A helical minibinder against FlbT 2

The starting design was a 69-residue minibinder that laid two helices against a largely helical surface of the probable flagellum biosynthesis repressor protein FlbT 2 from Bradyrhizobium diazoefficiens. All structures and effects on binding described here were computed, not measured.

Target sequence: MKISLRAGERIYINGAVLRVDRKVSVELVNDVMFLLEGQIMQASDATTAMRQLYFIVQLMLMNPTDVRDASALYGQHHAALVAVCESREMLDGLVAIDELVGATRYFEALKRIRALFPVEQAILAGVATDIPFEAA

Starting binder: NEEEEEGLLSKLKRFYVATYERIKEHLREKEEELEEADEEDKEELEEEVAYARREVEFYKKIYDIVMAQ

Modelled complex:
Amino acid sequence: MKISLRAGERIYINGAVLRVDRKVSVELVNDVMFLLEGQIMQASDATTAMRQLYFIVQLMLMNPTDVRDASALYGQHHAALVAVCESREMLDGLVAIDELVGATRYFEALKRIRALFPVEQAILAGVATDIPFEAA
Amino acid sequence: NEEEEEGLLSKLKRFYVATYERIKEHLREKEEELEEADEEDKEELEEEVAYARREVEFYKKIYDIVMAQ
Repeated sequence: MKISLRAGERIYINGAVLRVDRKVSVELVNDVMFLLEGQIMQASDATTAMRQLYFIVQLMLMNPTDVRDASALYGQHHAALVAVCESREMLDGLVAIDELVGATRYFEALKRIRALFPVEQAILAGVATDIPFEAA
Repeated sequence: NEEEEEGLLSKLKRFYVATYERIKEHLREKEEELEEADEEDKEELEEEVAYARREVEFYKKIYDIVMAQ
């Protein structure tokens, strides 16, 4: 996978922080945990249940030495979401997220969590997110 | 104190408390706006209050489960 970084942009790779002094293209030859600076959620932005799930998984990616405590909270938060959500789209997404987290694929989990933010907003807006019951 | 240094889990749980208090306060603010609203604004403000109520209700379910553990 190739990643383009702008001058001064930071990347978090497996607990390390790198900053580039000019525009570069970096090839990740194997699967590694990374997060671009623009993908980092600040604590002040973790204002909803799904954003908080993002923040917890982000902690697991960025803080491998504290992963045990963050993983415990992830499990509690994820289970709570599964218990209270009735949206099929949300529940299917939560299952996929848990598979990715269990495989330590935190970056991919963060992308899936972000894709569910509109689904959470639809639930809060009172729009029914139908469980597909047309021919399946 | 005698509380030990807070573990990461305890620090993160205070985050849930702060979030819950913040969204409850937001709901109260919206309810006050609705109470003082002119008739032509009421329908839109009722939708905003309903949204804020669903936010509080939904988050409370998460909060209760996480904080009970």

On the binder's first helix, L8, L9 and L12 covered a patch formed by target L59, D66 and L73. Further along, F15 rested against target A43, A46 and Q52, while Y16 and T19 hydrogen-bonded to target H77 and Q52, respectively. On the second helix, Y51 and R54 met the target around L124 and A125, Y59 reached Q52, and F58, I62 and I65 lined the hydrophobic stretch from target A80 to C85.

The first mutant, Y59F, was predicted to weaken binding greatly. The tyrosine had lain against target A49 and Q52 and hydrogen-bonded to Q52; with phenylalanine, the binder could not be placed reliably. Since only a hydroxyl was removed, that bond probably mattered. The starting design remained the baseline.

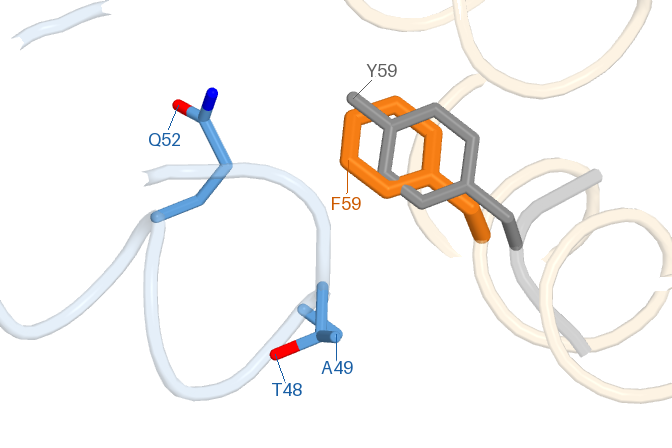
Y59F beside target T48, A49 and Q52, with the old side chain gray, the new one orange and target residues blue. Each close-up shows one of several predicted models, with close polar atoms joined by dashes; the text follows the consensus of the predictions, so the two can differ.

With L8N, predicted affinity was slightly higher. The leucine had simply touched target D66, whereas the asparagine hydrogen-bonded to it, leaned on target D69 and bonded to D69 through its own backbone. A neutral amide seemed to suit this acidic patch in this setting, and the mutant became the baseline.

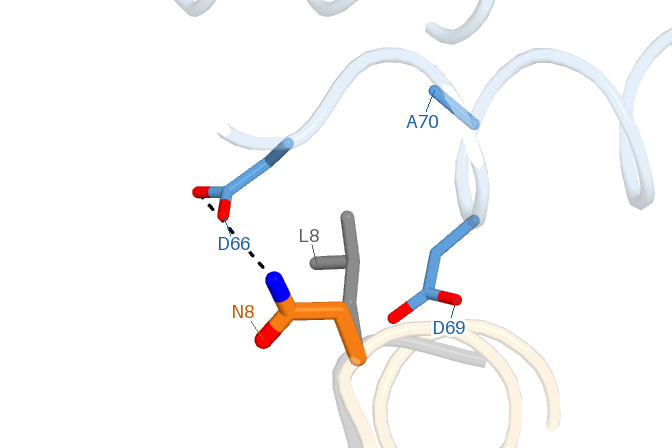
L8N with target D66, D69 and A70.

Combining K13R and Y51F left predicted affinity about the same, and neither was kept. Binder residue 13 only grazed the target either way. F51 stayed against target Q121, L124 and A125 but lacked the hydrogen bond to Q121. New contacts from binder L12 to target F55 and I56 may have offset that loss.

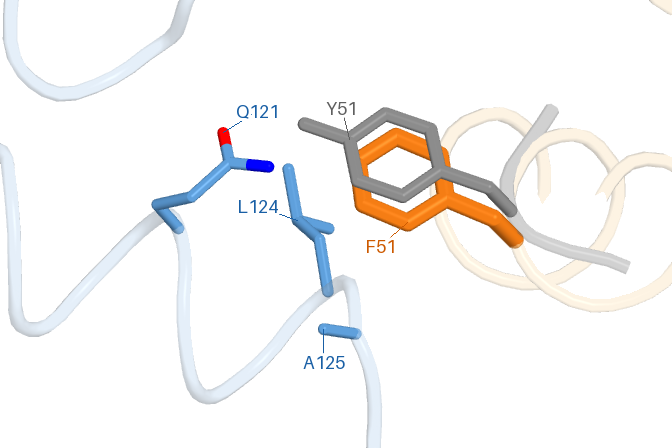
Y51F with target Q121, L124 and A125.

L9E was predicted to weaken binding and was dropped. A hydrophobic contact with target L73 gave way to a carboxylate close to target D69, and the two negative charges presumably repelled each other.

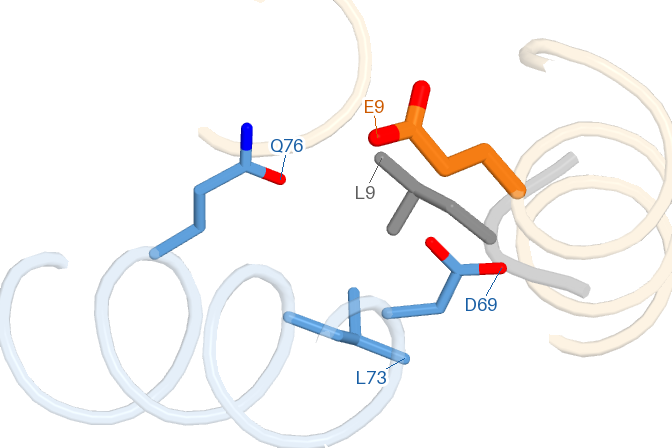
L9E near target D69, L73 and Q76.

Predicted affinity was far lower for Y51T, which was discarded. No dependable binding geometry emerged, but a short, branched threonine would be unlikely to cover target L124 and A125 or reach Q121 as the tyrosine had.

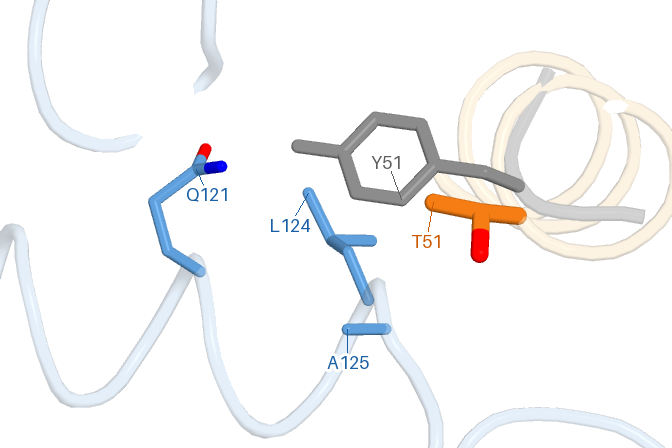
Y51T beside target Q121, L124 and A125.

F15L with I62V made little difference to predicted binding, so the baseline stood. Binder L15 kept target A43 and traded A46 and Q52 for F55, while V62 kept target A80 and traded L81 and V84 for H77. The smaller side chains found other partners, perhaps enough to balance those they gave up.

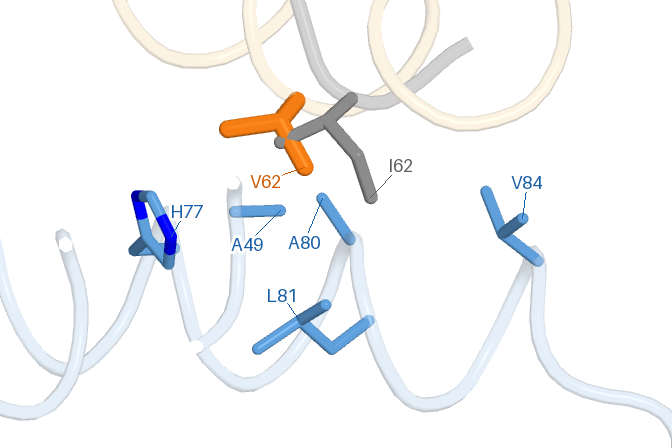
I62V among target A49, H77, A80, L81 and V84.

Y51F on its own lowered predicted affinity and was not adopted. The ring still covered target L124 and A125, but the hydrogen bond to Q121 was gone. The first helix also changed its contacts: K11 gained a salt bridge to target D69, while L9 and L12 lost target L73 and L59, respectively. The cost could have arisen at either site.

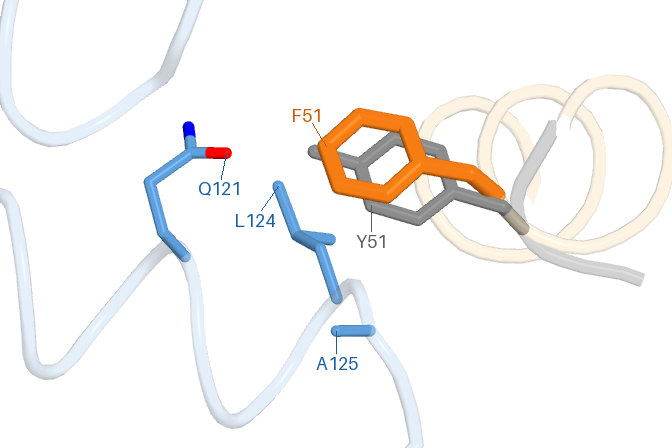
Y51F next to target Q121, L124 and A125.

The Y51L change was predicted to weaken binding, leaving tyrosine in the baseline. Leucine preserved the hydrophobic contacts with target L124 and A125 but offered nothing to Q121. A new salt bridge between binder E5 and target R68 apparently did not compensate.

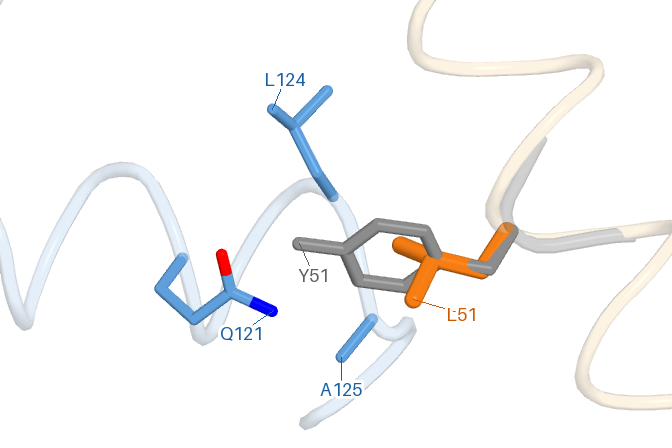
Y51L with target Q121, L124 and A125.

For N8K together with I65W, predicted affinity fell sharply, and both were dropped. Binder N8 had bonded to target D66 and D69, and I65 had sat against target A80, but the mutant's placement was too uncertain to read. Tryptophan may have been too bulky there, although the effects of the two changes could not be separated.

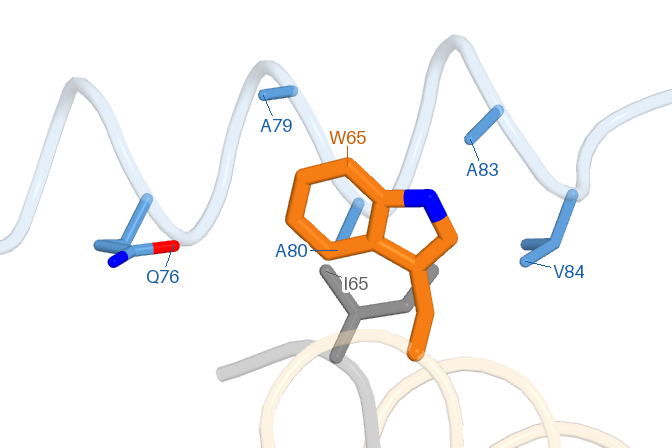
I65W near target Q76, A79, A80, A83 and V84.

Pairing L12F with Y51F was predicted to strengthen binding, and both entered the baseline. Binder F12 kept target L73 and exchanged L59 for F55 and I56, hydrophobic neighbors well suited to an aromatic ring. F51 again touched target Q121, L124 and A125 without a hydrogen bond. Because Y51F alone had been unfavorable on the same baseline, the gain most likely came from L12F, although L12F was never tried alone.

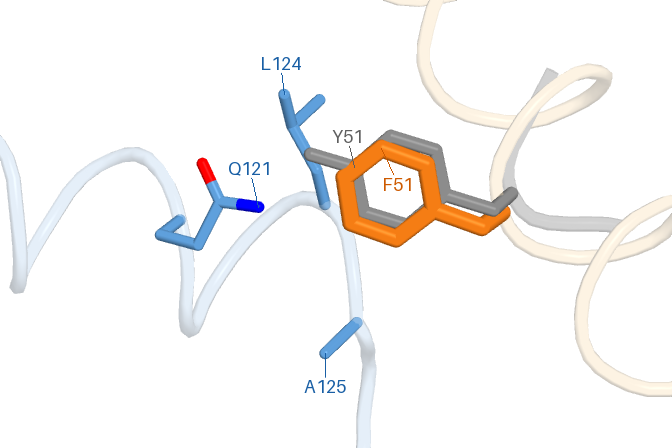
Y51F alongside target Q121, L124 and A125.

The mutant carrying Y16S and I23H had much lower predicted affinity and was set aside. It yielded no trustworthy model of the complex. Binder Y16 had both rested against target H77 and hydrogen-bonded to it, whereas I23 had no consistent partner on the target. Losing the tyrosine was the more obvious explanation, but histidine at 23 might also have disturbed the binder's fold.

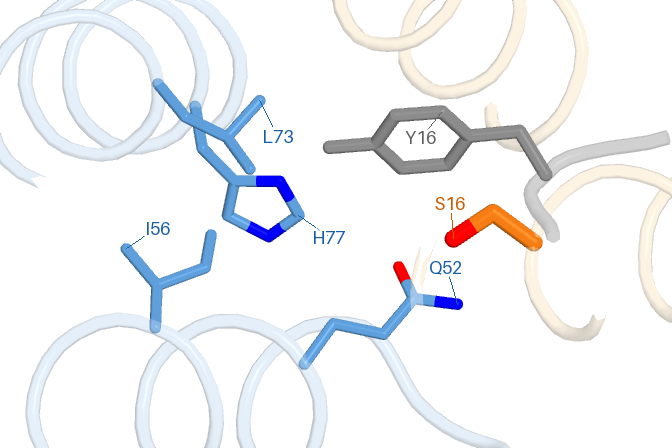
Y16S with target Q52, I56, L73 and H77.

By itself, I62V was predicted to weaken binding, so isoleucine stayed. It had reached target L81 and V84, while valine, one carbon shorter, touched only A49. Binder F12 also lost target I56, and F58 lost target L124, suggesting a looser fit beyond the changed residue.

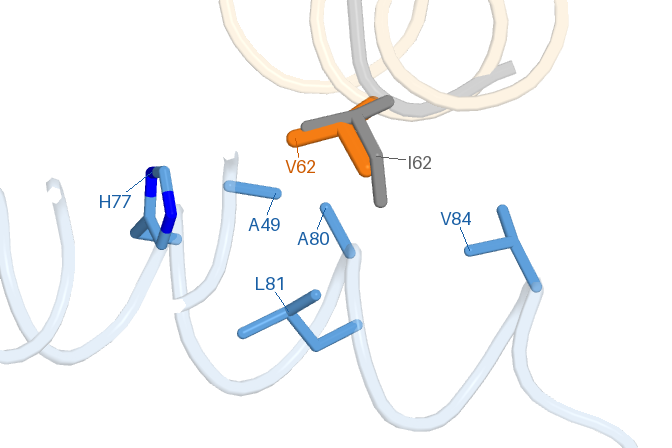
I62V with target A49, H77, A80, L81 and V84.

L9Q gave far lower predicted affinity and was not retained. The leucine had only brushed target L73 and Q76, and the glutamine made no lasting contact, so the local picture did not explain so large an effect. The cause may have been indirect, since binder F12 left target F55 and I56 and met D69 instead.

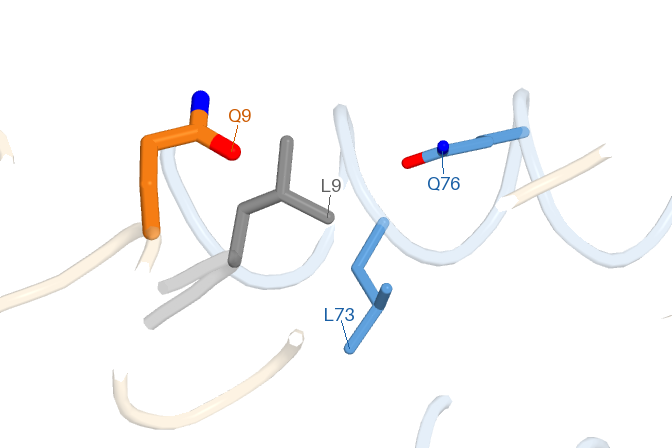
L9Q beside target L73 and Q76.

N8L, which restored the starting residue, raised predicted affinity and was carried forward. In this baseline the asparagine merely touched target D69, without its earlier hydrogen bonds, whereas leucine spanned D69, A70 and L73. The preference at position 8 thus appeared to depend on context: asparagine had a slight edge while it made those bonds, and leucine fitted better once F12 and F51 were present.

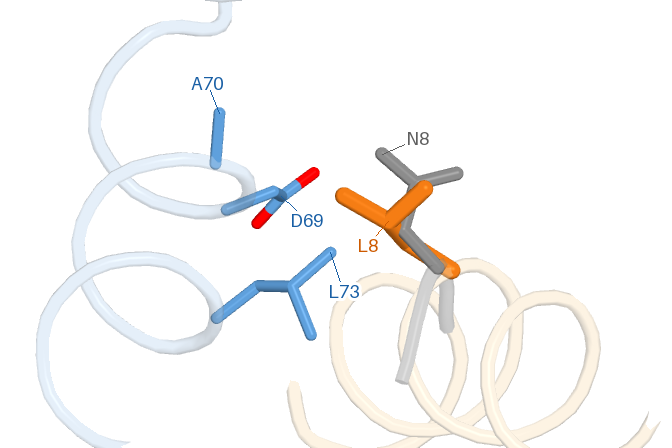
N8L with target D69, A70 and L73.

Predicted binding was essentially unchanged by I62V with I65K, and the baseline was kept. Binder V62 gave up target A80, L81 and V84 for A49, while K65 extended from target A80 to A83 and V84. The long aliphatic stem of lysine may have covered some of the surface that valine vacated.

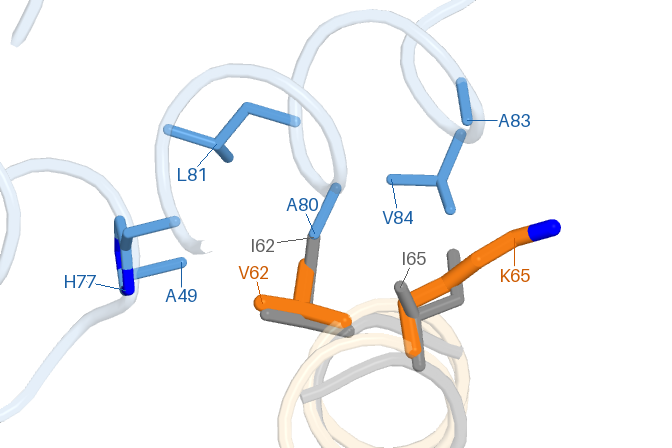
I62V and I65K among target A49, H77, A80, L81, A83 and V84.

The best design overall came from the N8L step and differed from the start only by L12F and Y51F. Its predicted affinity was far higher than that of the starting design, and its interface was modelled with confidence.

Final binder: NEEEEEGLLSKFKRFYVATYERIKEHLREKEEELEEADEEDKEELEEEVAFARREVEFYKKIYDIVMAQ

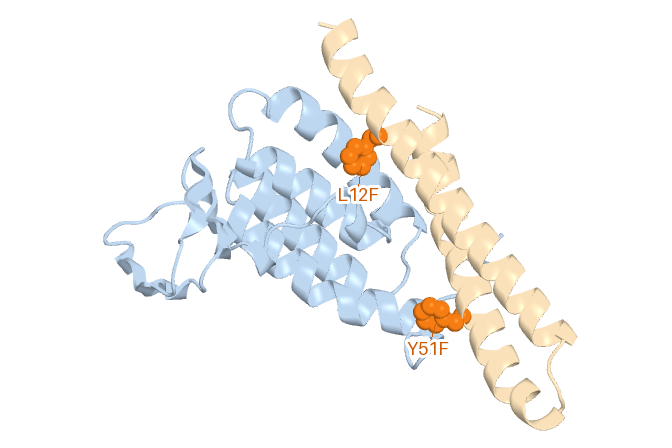
The final complex, with the target pale blue, the binder pale orange and the L12F and Y51F side chains as orange spheres.

Taken together, the predictions favored broad hydrophobic coverage of this target, supported by well-placed hydrogen bonds. On the binder's first helix, that meant phenylalanine at 12 against target F55, I56 and L73, accompanied by leucines at 8 and 9, and probably tyrosine at 16 for target H77. On the second, it meant tyrosine at 59 to bond with target Q52, and isoleucine at 62 against target A80, L81 and V84, with valine tolerated only alongside another change. Position 51 called for a large side chain over target L124 and A125: tyrosine did best in single comparisons, and phenylalanine served alongside F12. Binder T19, R54 and F58 also contacted the target but were never varied. The predictions argued against removing the hydroxyl at 59, placing a small residue at 51, or making position 9 polar, whether neutral or negatively charged beside target D69.